The target is a PqqD family protein from Paracoccaceae, or possibly one domain of it.

Target sequence: MMRAIVTCEFRGGIMQASIDRNAIYRASVSAIESRLGDETVLLHVVSGTYFGLDLVGSLIWSRMKIGETLGDVCVSVRDHFPSAPPGLETDVAAFMEQLIAQDLIEEIT

The binder is a 115-residue nanobody, starting from this sequence: QVQLVESGGGLVQAGGSLRLSCAASGFRYPIDLSAWYRQAPGKEREWVAAIENDTGETKYADSVKGRFTISRDNAKNTVYLQMNSLKPEDTAVYYCYVRKFMSYWGQGTQVTVSA

Folding the sequences together gives this model.
Amino acid sequence: MMRAIVTCEFRGGIMQASIDRNAIYRASVSAIESRLGDETVLLHVVSGTYFGLDLVGSLIWSRMKIGETLGDVCVSVRDHFPSAPPGLETDVAAFMEQLIAQDLIEEIT
Amino acid sequence: QVQLVESGGGLVQAGGSLRLSCAASGFRYPIDLSAWYRQAPGKEREWVAAIENDTGETKYADSVKGRFTISRDNAKNTVYLQMNSLKPEDTAVYYCYVRKFMSYWGQGTQVTVSA
């Protein structure tokens, strides 16, 4: 299976993230969401682990679960948080990989 | 897999010192906030100290100011809590906490301060 590799210019080098920028993701069937204002709490029902999302993490989550691409998610984050530091796209991609590894999101196939 | 591994807890006499460590691994991005919380038996978990990764800015609960120092080694992705002049009321399970996009908790390390 061929994956598109997200490559980002990092200061002094090139960083690669393994997330497929063309893939569409959804909330894992094991993830239950609860909202507290602008912040999100996730429960992984198999492990019983709770995860709290901060404001930026909550925004990323809300956009990913409705099928937005990495690029669209990054635009949304910059629009809501214009002071976001350089390297946002790399950090967002790495966060998405971490959500996959924790079985909180899954790729639609 | 994200892991927070706490160490450095134990039994110490009042007036003594301990240094807690929390090594973070499995993160695919840099953490922005690290903190320590503690929970004594029968009490709610309370915040103790925090450090902002980018600025190095620290904040402390009033009950520990002047006695505890939080610090971070970014190269080791490790946060520390130096606890001096320990008192019996400092007895608790100490929890490491880190955050960026999502929050993570350690499993805790016991600190017991005997009179």

Numbering runs sequentially along each chain, without an antibody scheme. The target's site combines strand residues Phe51 and Gly52, loop residues Leu53 and Asp54, and helical surface at Val56 to Ile60 and Asp91 to Gln102. The nanobody meets it mainly through CDR1 and CDR3. All structures and binding effects here are computed, and none has been measured. The starting design is the first baseline.

Changing the binder's methionine 102 to tyrosine reduces predicted binding. In CDR3, the methionine rests against the target's Phe51, Leu53, Phe95 and Leu104. The mutant has no reliable pose, so it is only an inference that a rigid ring fits this hydrophobic patch less well than a flexible chain.

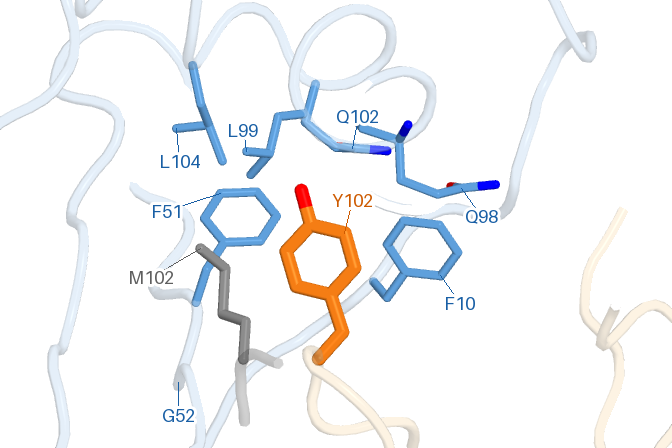
Methionine 102 to tyrosine near target Phe51, Leu99 and Leu104, with the old side chain gray, the new one orange and target residues blue. The close-ups each come from a single predicted structure, whose polar contacts are dashed; the text follows the consensus of the predictions, so the two can differ.

In CDR1, tyrosine 29 to phenylalanine is disfavored by the calculation. The tyrosine lies against the target's Ala94, Phe95 and Gln98 and hydrogen-bonds to Gln98. Removing just the hydroxyl leaves the complex without a dependable model, which suggests that this polar group helps seat the loop.

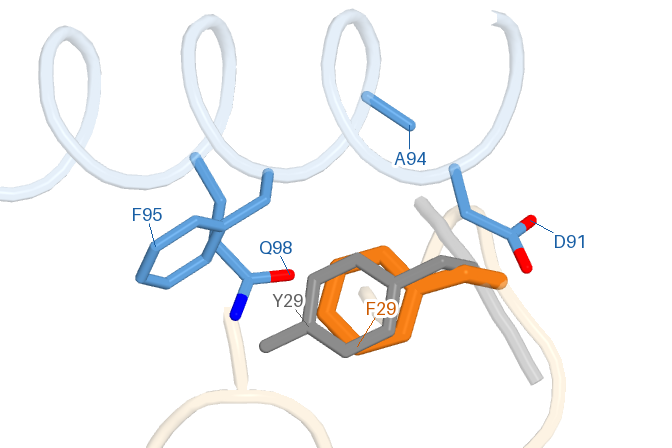
Tyrosine 29 to phenylalanine, overlaid on the earlier pose, with target Ala94, Phe95 and Gln98.

The methionine 102 to glutamate mutant comes out behind in the prediction. Its placement is uncertain, but the methionine's target neighbors are all nonpolar, and a carboxylate would probably give up water there without finding a partner.

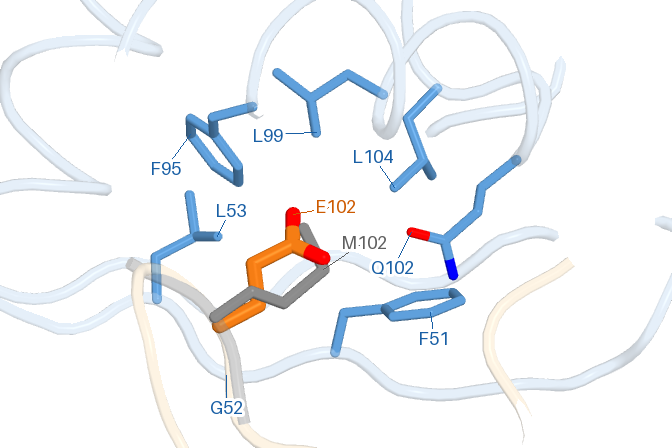
Methionine 102 to glutamate, overlaid on the earlier pose, with target Phe51, Leu53 and Phe95.

With serine 103 to lysine, in CDR3, predicted binding is greatly improved. The serine hydrogen-bonds to the backbone of target Gly52 through both its main chain and its side chain. Lysine keeps the main-chain bond, lies along Gly52, Leu53 and Asp54, and forms a salt bridge with the target's Glu39.

The added reach and complementary charge appear to outweigh several losses elsewhere: binder Arg28's salt bridge to target Glu97, binder Met102's contact with target Leu104, and binder Tyr104's hydrogen bond to target Gln102. This mutant becomes the baseline.

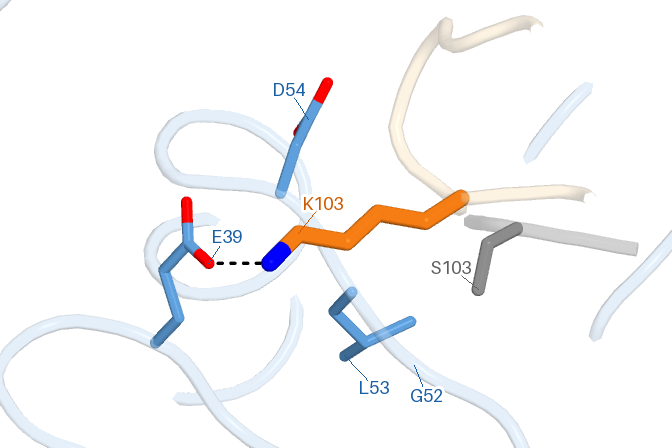
Serine 103 to lysine, with target Glu39, Gly52, Leu53 and Asp54.

Mutating phenylalanine 101 to asparagine is predicted to diminish binding sharply. This CDR3 ring sits among the target's Val56, Gly57, Ile60, Asp91, Val92 and Phe95, while its backbone hydrogen-bonds to Asp54. The mutant cannot be placed with confidence, and a small polar amide would presumably leave much of that largely hydrophobic pocket empty.

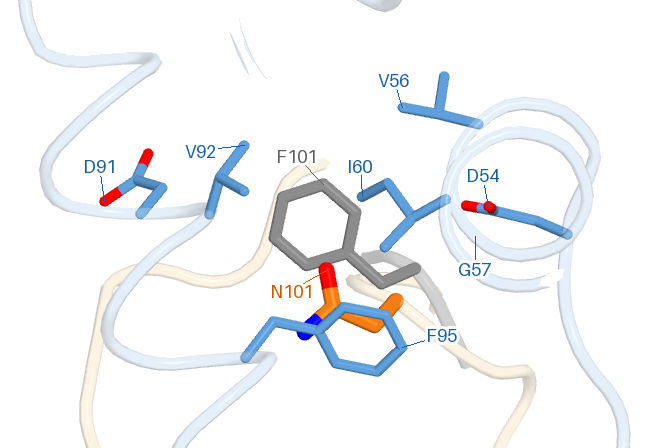
Phenylalanine 101 to asparagine, overlaid on the earlier pose, with target Val56, Ile60, Val92 and Phe95.

Lysine 103 to tyrosine is expected to hurt binding. Tyrosine retains the backbone bond to target Gly52 and the contacts with Gly52, Leu53 and Asp54, but nothing replaces the salt bridge to Glu39. Covering the same surface seems insufficient without a polar link to that carboxylate.

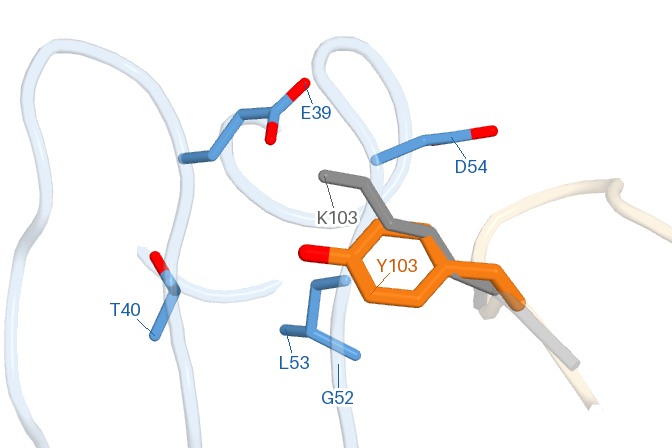
Lysine 103 to tyrosine, with target Glu39, Gly52, Leu53 and Asp54.

Methionine 102 to tyrosine, now on the Lys103 baseline, is disfavored by the calculation. The ring keeps methionine's contacts with target Phe51, Leu53 and Phe95 and adds Gln98 and Leu99. Binder Arg28 regains its salt bridge to Glu97 but loses its packing against Gln98, and binder Tyr104 loses its hydrogen bond to Gln98. The extra bulk may disturb how its neighbors meet the helix.

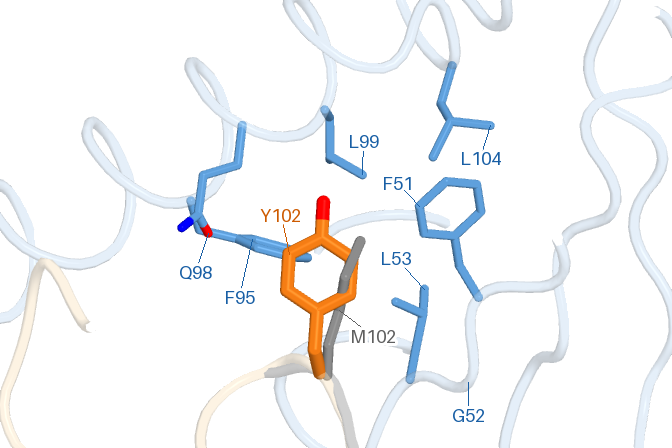
Methionine 102 to tyrosine, with target Phe51, Leu53, Phe95, Gln98 and Leu99.

Predicted binding is reduced when tyrosine 29 becomes proline. In this baseline the tyrosine covers the target's Asp91, Ala94, Phe95 and Gln98, whereas proline makes no persistent contact. The pose moves, and binder Arg28 comes away from Gln98. Proline lacks the reach of tyrosine and may also reshape CDR1 by restricting its backbone.

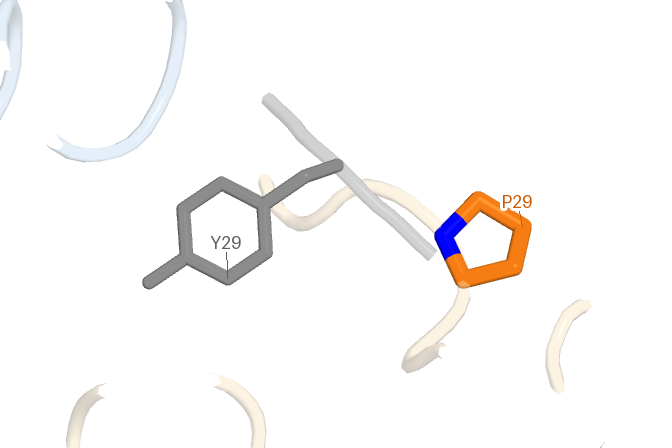
Tyrosine 29 to proline, with the old binder overlaid on the new pose and no target residue near enough to draw.

Next door in CDR1, arginine 28 to threonine comes out behind in the prediction. Arginine lies across the target's Ala94 and Gln98, while threonine only grazes Ala94, and binder Arg99 also loses contact with target Asp54. Since this baseline has no salt bridge from Arg28, the cost probably reflects lost length more than lost charge.

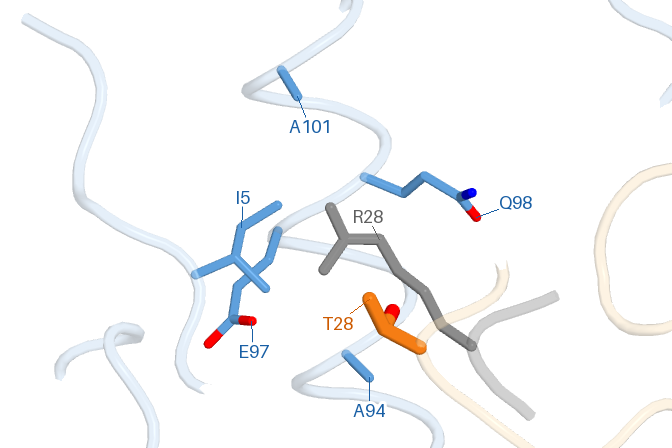
Arginine 28 to threonine, with target Ala94, Glu97 and Gln98.

The calculation strongly disfavors phenylalanine 101 to arginine, and yields no trustworthy pose. Although the target's Asp54 and Asp91 are nearby, replacing the ring would likely push a charged group among Val56, Ile60 and Val92, where it would be poorly solvated.

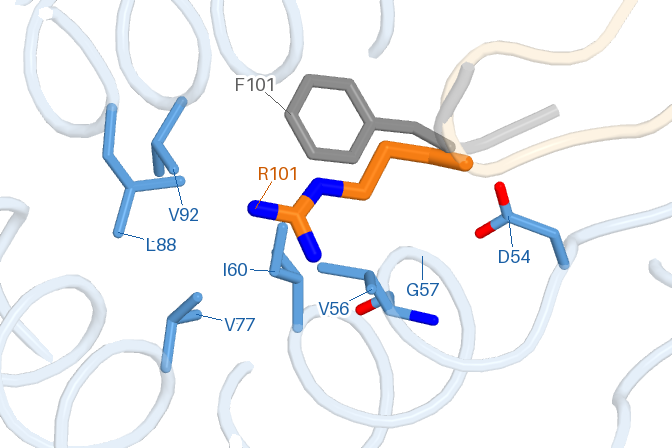
Phenylalanine 101 to arginine, overlaid on the earlier pose, with target Asp54, Val56, Ile60 and Val92.

Lysine 100 to arginine, in CDR3, is predicted to diminish binding. Both side chains touch the target's Asp91 and form a salt bridge with it, so the contacts do not explain the difference.

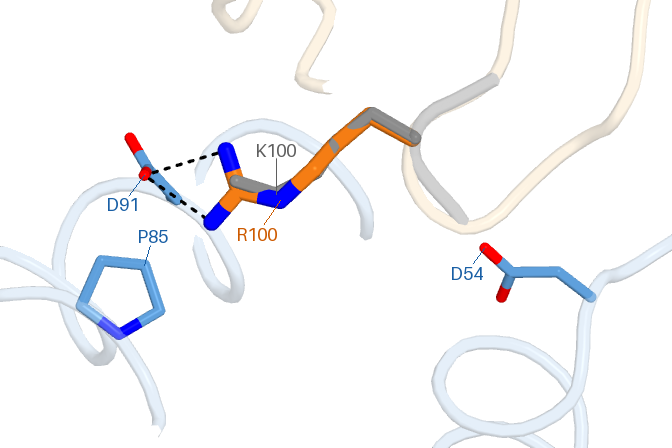
Lysine 100 to arginine, with target Asp54, Pro85 and Asp91.

For tyrosine 29 to leucine, predicted binding is reduced. Leucine still touches the target's Asp91, Ala94 and Phe95 but no longer reaches Gln98. Taken with phenylalanine and proline, this suggests that the position benefits from tyrosine's full length, ring and polar tip together.

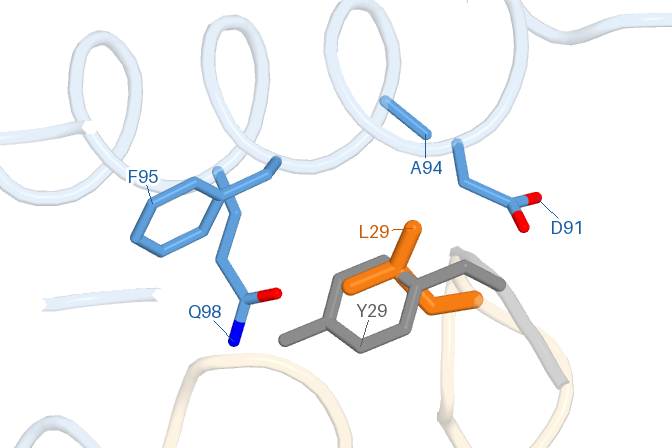
Tyrosine 29 to leucine, with target Asp91, Ala94, Phe95 and Gln98.

Phenylalanine 101 to leucine comes out far behind in the prediction, with no well-defined pose. Leucine preserves the hydrophobic character, so that alone appears inadequate. The pocket between target Val56, Ile60, Val92 and Phe95 probably needs the size and flat shape of the ring, which none of the three replacements reproduces.

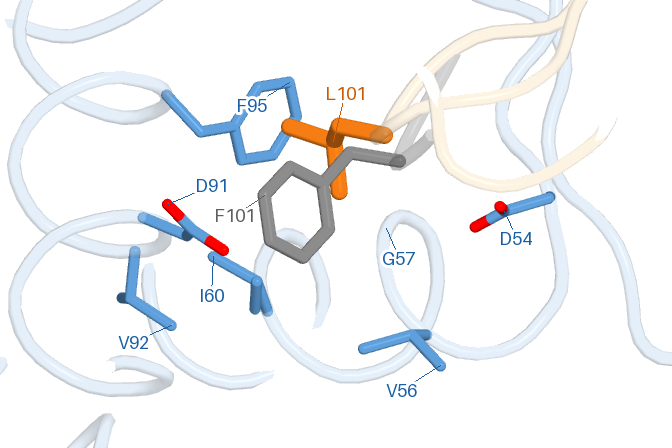
Phenylalanine 101 to leucine, overlaid on the earlier pose, with target Val56, Ile60, Val92 and Phe95.

Changing lysine 103 to threonine is expected to hurt binding. Threonine keeps the main-chain bond to target Gly52, adds a side-chain bond to the same backbone as serine did, and touches Gly52 and Asp54. It loses Leu53 and the salt bridge to Glu39, and the local hydrogen bond apparently does not compensate.

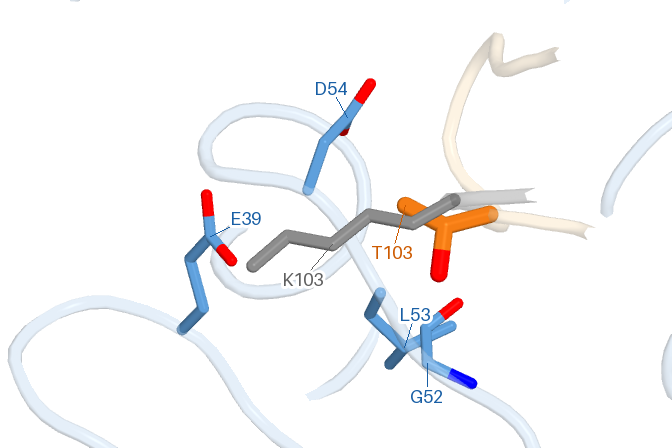
Lysine 103 to threonine, with target Glu39, Gly52, Leu53 and Asp54.

Lysine 103 to histidine is predicted to boost binding. Histidine exchanges the salt bridge for a hydrogen bond to target Glu39, keeping the backbone bond to Gly52 and the packing against Gly52 and Asp54. It gives up Leu53, and binder Phe101 loses contact with target Gly57.

Lysine and histidine both engage Glu39, while serine, tyrosine and threonine do not, so that link seems to matter even without a full salt bridge. The contacts leave histidine's edge over lysine unexplained, though its less flexible side chain may cost less to hold in place. This mutant becomes the baseline.

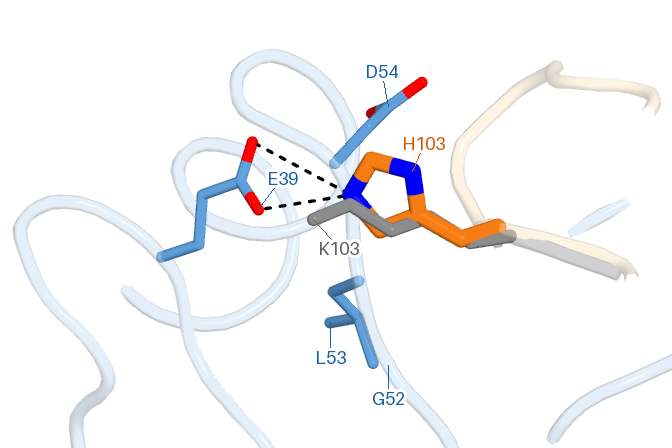
Lysine 103 to histidine, with target Glu39, Gly52, Leu53 and Asp54.

The tyrosine 104 to asparagine mutation, in CDR3, is disfavored by the calculation. Tyrosine hydrogen-bonds to the target's Gln98, whereas asparagine, probably too short, has no lasting target contact. Contacts gained between binder Arg28 and target Met15, and between binder Phe101 and target Gly57, do not make up for it.

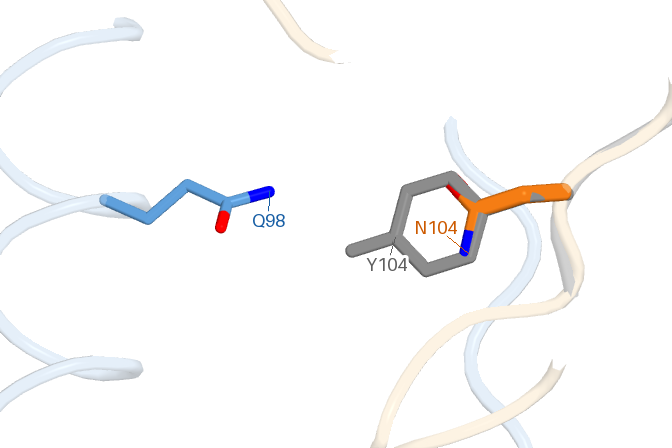
Tyrosine 104 to asparagine, with target Gln98.

The best design overall differs from the start only by serine 103 to histidine, reached by way of lysine. Its predicted binding is far better than the start's, and its interface is modelled with confidence.

Final sequence: QVQLVESGGGLVQAGGSLRLSCAASGFRYPIDLSAWYRQAPGKEREWVAAIENDTGETKYADSVKGRFTISRDNAKNTVYLQMNSLKPEDTAVYYCYVRKFMHYWGQGTQVTVSA

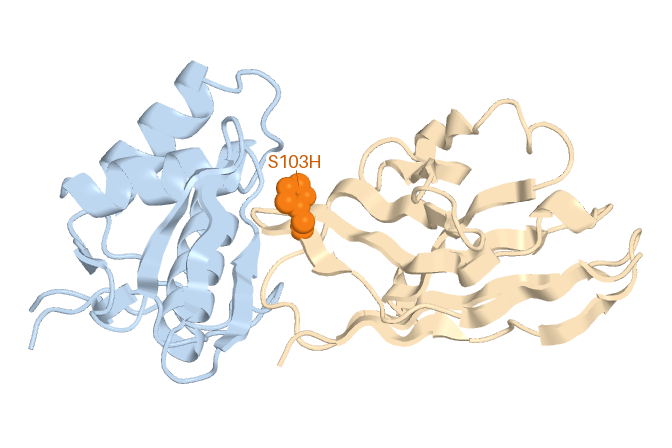
The final complex, with the target pale blue, the binder pale orange and the side chain that differs from the start as orange spheres.

The predictions favor a binder that fills the target's hydrophobic surface with Phe101 and Met102 while bonding to the backbone of Gly52 and the Asp54 loop position through its own main chain. Position 101 is the most sensitive, needing phenylalanine among the side chains tried, and 102 prefers flexible, nonpolar methionine. Position 103 does best with a hydrogen-bond donor that engages target Glu39, histidine first and lysine second. Along the helix, the calculations favor Lys100 against target Asp91, and the long side chains of Arg28, Tyr29 and Tyr104 around target Gln98.

They argue against polar, charged or smaller residues at 101, acidic or bulky ones at 102, and shortening the side chains that reach Gln98. Even conservative swaps, such as phenylalanine at 29 or arginine at 100, reduce predicted binding.